Engineer: The starting design is a nanobody against the mitochondrial 22 kDa heat shock protein of Phtheirospermum japonicum.

Target: MSRYMKLKHTDDALHLRFFMPGVAKEDAKVYLDKSELVAEGVKEKDFEDDKDDYMLRFRIHLPMHHVKANAITTEMKNGALKVCVPLINAQLLQPCF

Starting nanobody: QVQLVESGGGLVQAGGTLKLSCAASGSISSLYSMAWYRQAPGKQRELVASILSPDMNYYADSVKGRFTISKDNAENTLYLRMNSLKPEDTAVYYCKATYRRGDRAHKYWGQGTQVTVSS

Co-folded model of the target and the binder:
């Protein structure tokens, strides 16, 4: 695991956290690329006179046979993108956040 | 150069409805994200609504249940339907679009459209 990503496995879900400081909520996306979860963000410039924004991207392998890929949810909080990947045997509950 | 053209603002009584539009010029394949912001007098610009994924939208707590964001992908146009308007919704509403080329991104803002909600 890089220092910018954390994975926690509970009985009901995989919980992922991607450190994305300076990424606006609308500029963070999560999608699947085959067996990988991809988390992307457009990092805002640190100063108004900086020239460009840039992309942050993280990839993590998912056990696709054990997760409900169509039920992935996300939340941006405190500069981190939190991603919840429910497990197939988990009961459907309120959002993970 | 990308241009964002906002329309649909105006003066409306409390409880009324408005529909804002934002037409974006630029390649559809380069478009990364679009959102609505607003800025009331004396306040900082705040995010009102955005489209996070095809089936997921974000709304600020102050507008949940009253505002609806949508996008026409064929026309590359973002909409904000505002129902049950309140005087505290009075603000200049801005469209924001983020375009991506490679590892770099560029953000564009529209000129803003005034929404005024009277008591």

How does it sit?

Analyst: All structures and binding outcomes here are computed predictions, with no measurements behind them. Numbering runs sequentially along each chain, without an antibody scheme.

The nanobody covers a short target helix, Lys25 to Asp27, and the neighbouring strands. In CDR1, Tyr32 hydrogen-bonds to the backbone of target Asp27 and lies against Lys29, Val42 and Met55. Framework Tyr37 hydrogen-bonds to target Glu26, while framework Leu47 and CDR2 Tyr58 rest against Lys25. In CDR3, Lys96 and Lys107 form salt bridges with target Asp27 and Glu44, and Asp103 and Ala105 pair backbone to backbone with target Met55 and Asp53.

Engineer: What does the mutation P54N do in CDR2?

Analyst: It is predicted to improve binding, so this design becomes the running best. The proline has no consistent contact, whereas asparagine lies against target Lys29. Binder Leu52 also reaches Lys29, Leu47 meets Glu26, and Tyr32 gains a hydrogen bond to the Glu40 backbone. Binder Tyr32 loses its backbone bond to Lys29, and Arg100 leaves Met55. Removing the rigid proline may let the loop settle differently.

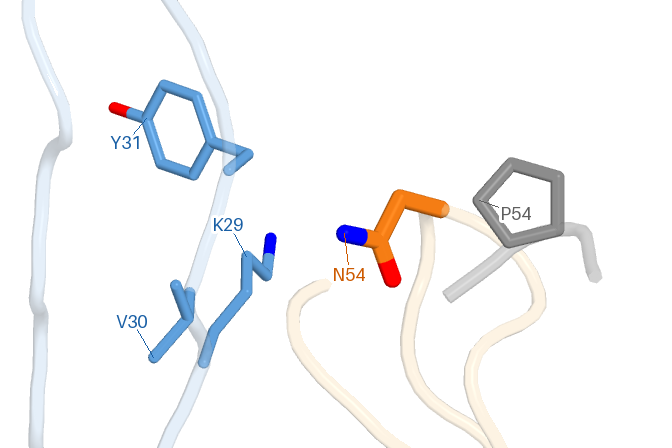
P54N near target Lys29, Val30 and Tyr31, with the old binder laid onto the new pose, the old side chain gray, the new one orange and target residues blue. Throughout, dashed lines are the polar contacts of just the one model drawn; the text counts only contacts that most of the models share.

Engineer: With Asn54 kept, what about Y32I in CDR1?

Analyst: Predicted binding is greatly reduced. The tyrosine bonds to the backbone of target Asp27 and Glu40 while touching Lys29, Val42 and Met55. With isoleucine, no reliable placement emerges. A shorter, branched side chain probably cannot span that patch, and it offers no hydrogen bonds.

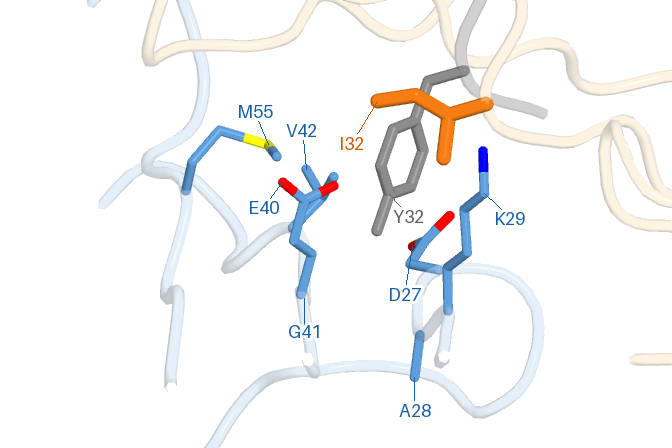
Y32I with target Asp27, Lys29, Glu40, Val42 and Met55.

Engineer: And L52F in CDR2?

Analyst: Predicted binding is greatly improved, and Phe52 joins Asn54 in the running best. Leucine touches only target Lys29, but the phenyl ring lies along Glu26, Asp27, Ala28 and Lys29. That broad coverage apparently outweighs the lost contacts of binder Ser33 with Asp27, and of Ser50 and Lys96 with Glu26.

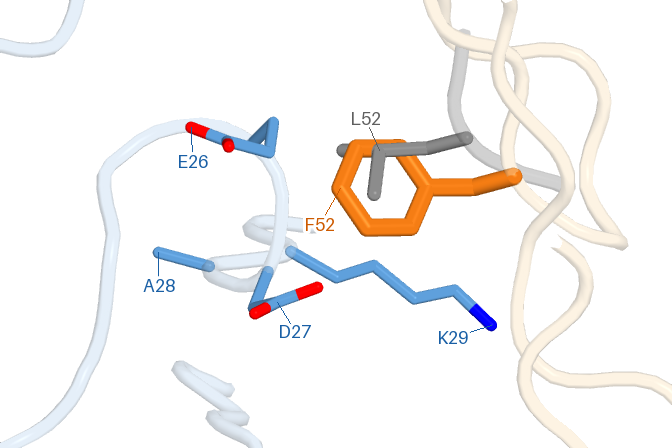
L52F beside target Glu26, Asp27, Ala28 and Lys29.

Engineer: What happens with F52Y at the same position?

Analyst: It is predicted to impair binding severely. The phenylalanine's fit along target Glu26 to Lys29 gives way to an uncertain docking. Tyrosine adds only a hydroxyl, so I infer that the site lacks room or a bonding partner for it.

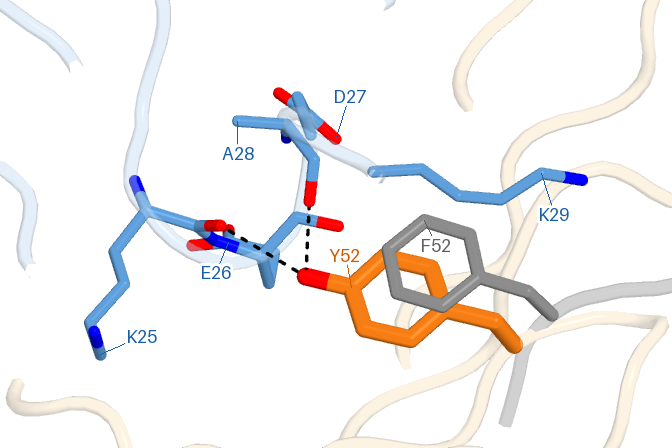
F52Y and the target stretch from Lys25 to Lys29.

Engineer: How does A105K fare in CDR3?

Analyst: Predicted binding is sharply reduced. The alanine sits against target Val42 and Met55, with its backbone bonded to that of Asp53. The lysine design has no dependable pose, perhaps because a long, charged side chain cannot fit where the backbones come so close.

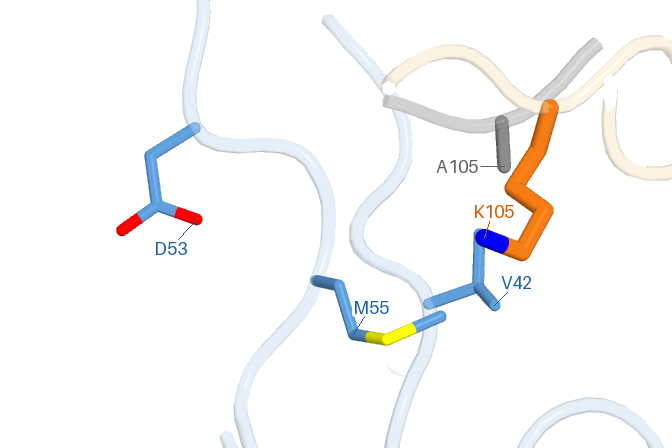
A105K near target Val42, Asp53 and Met55.

Engineer: What about R100M, also in CDR3?

Analyst: This mutation is predicted to impair binding heavily. Arginine forms a salt bridge with target Glu40, though it lies near the like-charged Arg57. Methionine gives up both and touches target Met55.

Binder Ser50 and Lys96 regain Glu26, and Lys107 bridges to Glu44. However, binder Tyr32 stops leaning on Glu40, Asp103 loses its backbone bond to Met55, and Arg104 leaves Tyr54. The salt bridge may help hold CDR3 in place.

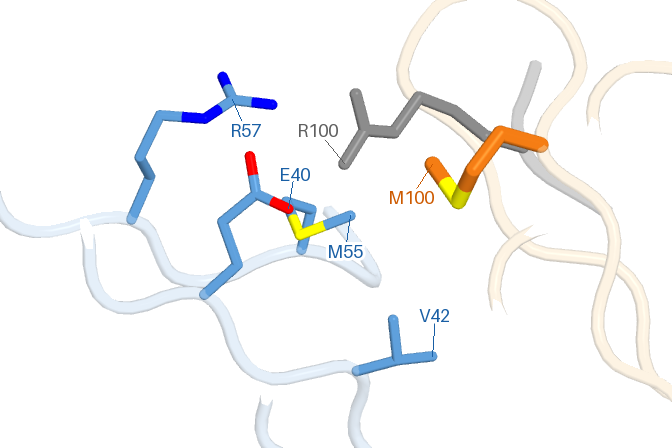
R100M with target Glu40, Val42, Met55 and Arg57.

Engineer: Back in CDR2, what does N54E do?

Analyst: Predicted binding is much reduced. Asparagine rests against target Lys29, and glutamate might seem a natural partner for that lysine, yet the complex can no longer be placed with confidence. The contacts don't explain why.

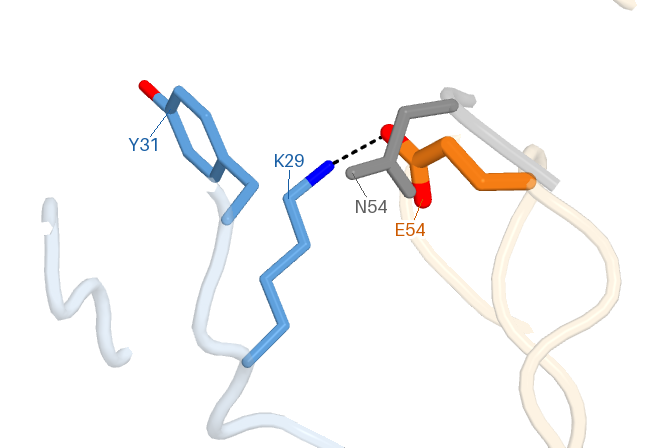
N54E beside target Lys29 and Tyr31.

Engineer: And the charge reversal R104E in CDR3?

Analyst: It is predicted to impair binding. The arginine touches target Asp52 and Tyr54, hydrogen-bonding to the latter. Glutamate loses Tyr54 and puts a negative charge beside Asp52, while binder Tyr32 no longer leans on Glu40. Repulsion and the lost bond probably both contribute.

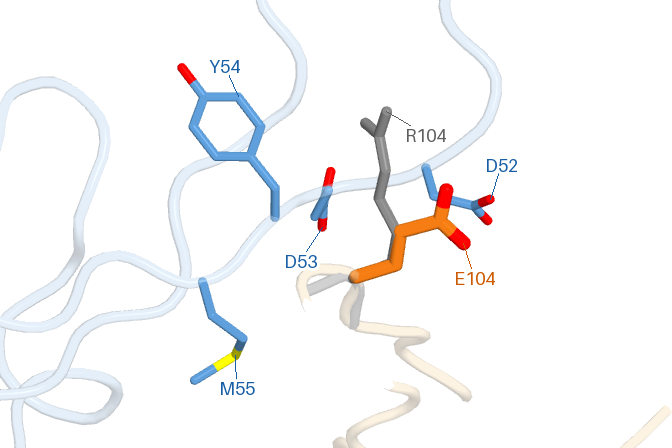
R104E alongside target Asp52 to Met55.

Engineer: What comes of K107W, further along CDR3?

Analyst: Predicted binding is strongly reduced. In the running best, this lysine forms salt bridges with target Asp27 and Asp53. Tryptophan yields no trustworthy pose, plausibly because a bulky neutral ring cannot balance those acidic groups.

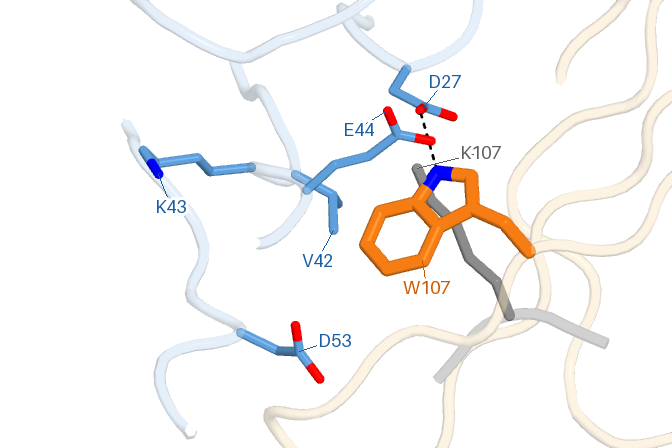
K107W among target Asp27, Val42, Glu44 and Asp53.

Engineer: How about S53P in CDR2?

Analyst: With proline there, predicted binding is reduced. The serine hydrogen-bonds to target Lys29, which proline only grazes. Binder Phe52 also loses Glu26, and Asn54 loses Lys29, suggesting that proline shifts its neighbours as well as removing a bond.

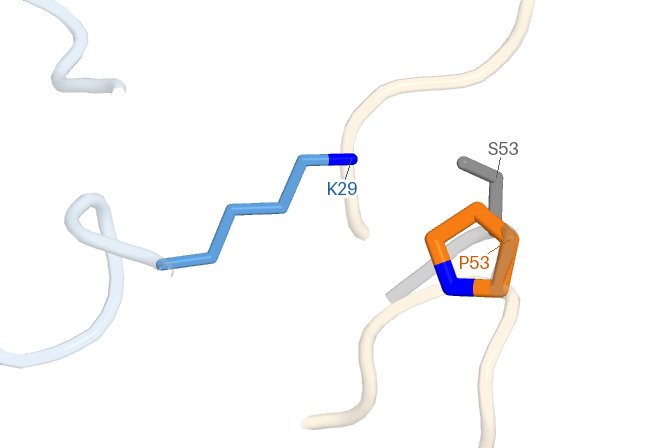
S53P next to target Lys29.

Engineer: What does T98D do in CDR3?

Analyst: It is predicted to impair binding badly. The threonine merely brushes target Val42, but the aspartate design finds no convincing placement. That faint contact explains little. A negative charge near target Asp27 may be the problem.

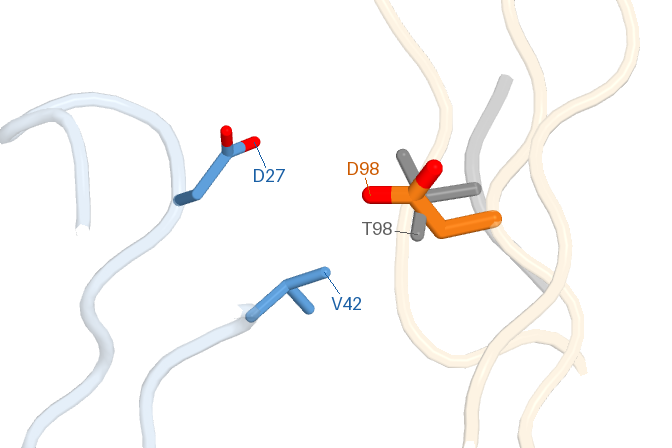
T98D near target Asp27 and Val42.

Engineer: And K107Y?

Analyst: Here predicted binding is greatly reduced. Tyrosine cannot reproduce the lysine's salt bridges to target Asp27 and Asp53, and the docking becomes uncertain. Together with tryptophan, this suggests a need for positive charge, although ring bulk could also matter.

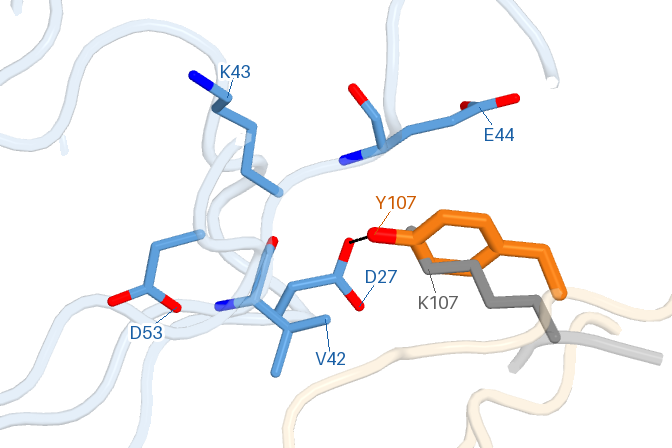
K107Y with target Asp27, Val42, Glu44 and Asp53.

Engineer: What about Y32T in CDR1?

Analyst: The mutation is predicted to impair binding severely, and no credible pose remains. Threonine has a hydroxyl, but it is probably too short to reach the backbone of target Asp27 and Glu40 or to cover Val42 and Met55 as tyrosine does.

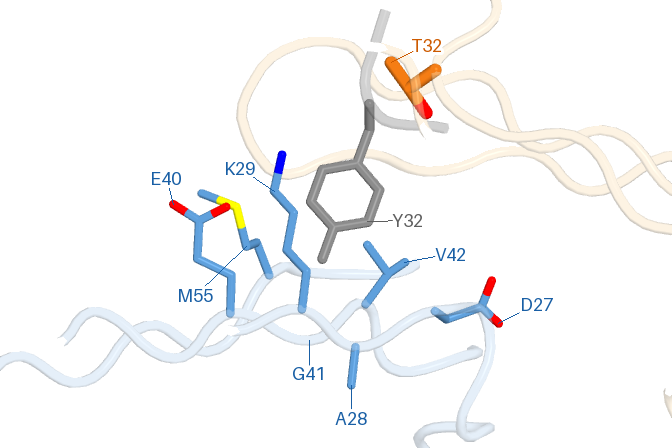
Y32T facing target Asp27, Lys29, Glu40, Val42 and Met55.

Engineer: How does H106R fare in CDR3?

Analyst: Predicted binding is improved, and Arg106 is carried into the running best with Phe52 and Asn54. Histidine hydrogen-bonds to Asp52 in a target loop. Arginine forms a salt bridge there, and also lies along target Lys51 and bonds to its backbone. Its length and charge seem to suit this loop.

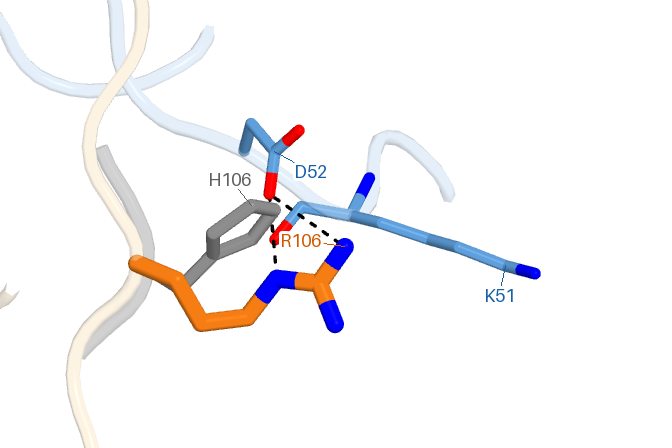
H106R beside target Lys51 and Asp52.

Engineer: And Y58N in CDR2?

Analyst: Predicted binding is essentially unchanged, so the running best keeps Tyr58. The ring rests against target Lys25, whereas asparagine hydrogen-bonds to it. One kind of contact appears to compensate for the other.

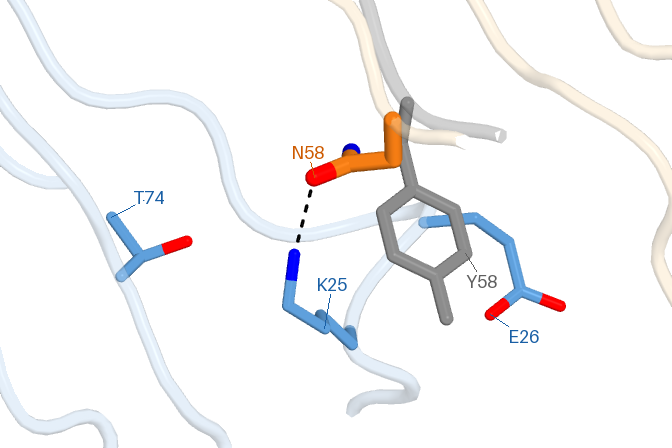
Y58N near target Lys25, Glu26 and Thr74.

Engineer: What happens with Y32N?

Analyst: It is predicted to impair binding greatly. The tyrosine now bonds to the backbone of target Asp27, Lys29 and Glu40, and still covers Val42 and Met55. Asparagine leaves the placement unresolved. It can form hydrogen bonds, but presumably lacks the ring's reach and surface.

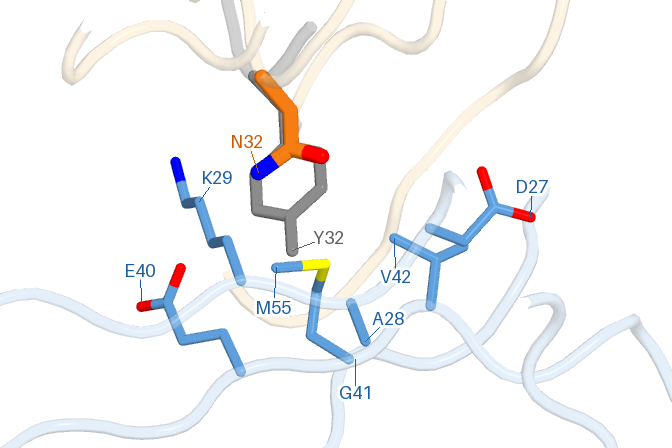
Y32N with target Asp27, Lys29, Glu40, Val42 and Met55.

Engineer: What about R106Y in CDR3?

Analyst: Predicted binding is reduced. Tyrosine touches and hydrogen-bonds to target Asp52, but the arginine's salt bridge and its hold on Lys51 are gone. Histidine also offers just a hydrogen bond to Asp52, so arginine's advantage likely comes from its charge, its reach to Lys51, or both.

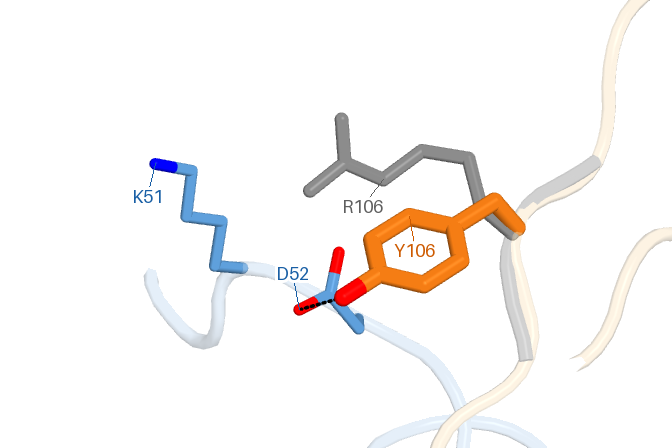
R106Y next to target Lys51 and Asp52.

Engineer: And Y32K in CDR1?

Analyst: Predicted binding is drastically reduced, with no reliable docking to inspect. Lysine is long and could in principle pair with target Asp27 or Glu40, but it has no flat face to lay over Val42 and Met55. The substitutions here all suggest that the site wants tyrosine's combination of ring and hydroxyl.

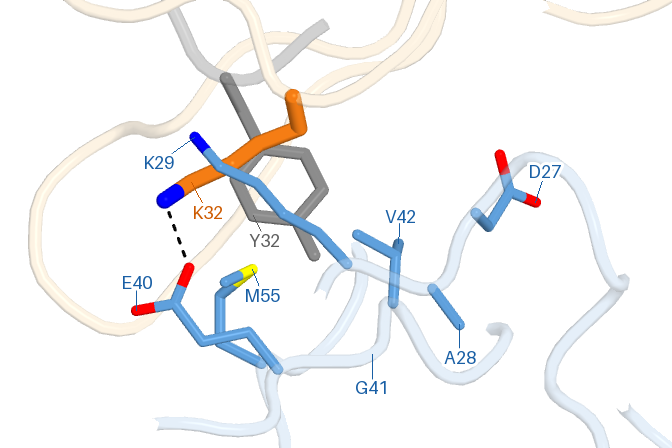
Y32K among target Asp27, Lys29, Glu40, Val42 and Met55.

Engineer: What does A105W do in CDR3?

Analyst: It is predicted to impair binding severely. Alanine's snug position against target Val42 and Met55 is replaced by an uncertain pose. Since hydrophobic tryptophan fares as poorly as charged lysine, size is the likely obstacle, perhaps by preventing the backbone pairing with target Asp53.

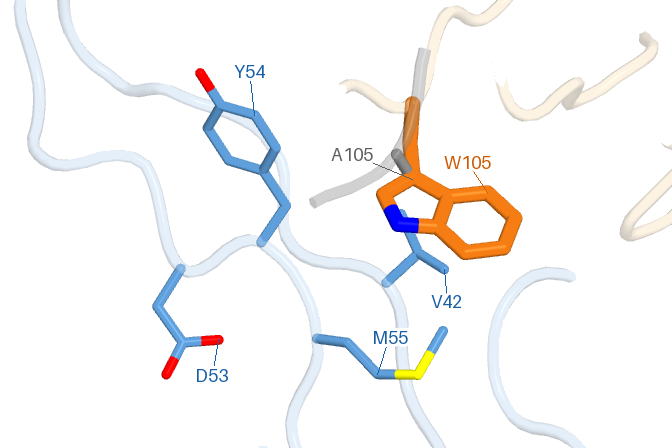
A105W beside target Val42, Asp53, Tyr54 and Met55.

Engineer: Which design is best overall?

Analyst: The one carrying L52F+P54N+H106R. Its predicted binding is greatly improved over the start, although the modelled interface is only moderately confident.

Final nanobody: QVQLVESGGGLVQAGGTLKLSCAASGSISSLYSMAWYRQAPGKQRELVASIFSNDMNYYADSVKGRFTISKDNAENTLYLRMNSLKPEDTAVYYCKATYRRGDRARKYWGQGTQVTVSS

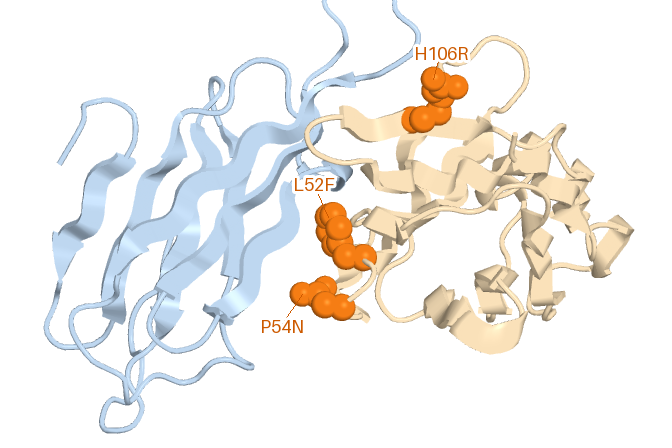
The whole final complex, with the target pale blue, the binder pale orange and the side chains that differ from the start as orange spheres.

Engineer: So what does this target want from a binder?

Analyst: The predictions favor aromatic anchors beside the short helix. Binder Tyr32 bonds to the target backbone while covering Val42 and Met55, and Phe52 lays a nonpolar ring along target Glu26 to Lys29. Next to it, small, neutral, polar residues at binder positions 53 and 54 suit target Lys29.

In CDR3, they favor positive side chains facing the target's acidic groups: Arg100 at Glu40, Arg104 near Asp52 and Tyr54, Arg106 at Lys51 and Asp52, and Lys107 at Asp27 and Asp53. Binder position 105 should stay small, apparently so that the loop can pair with the target strand. Position 58 accepts either tyrosine or asparagine.

On the binder, the predictions argue against non-aromatic replacements for Tyr32, a hydroxyl on the Phe52 ring, proline at 53 or 54, and acidic residues at 54, 98 or 104. They also disfavor bulk at 105 and trading the positive charges at 100, 106 or 107 for neutral side chains.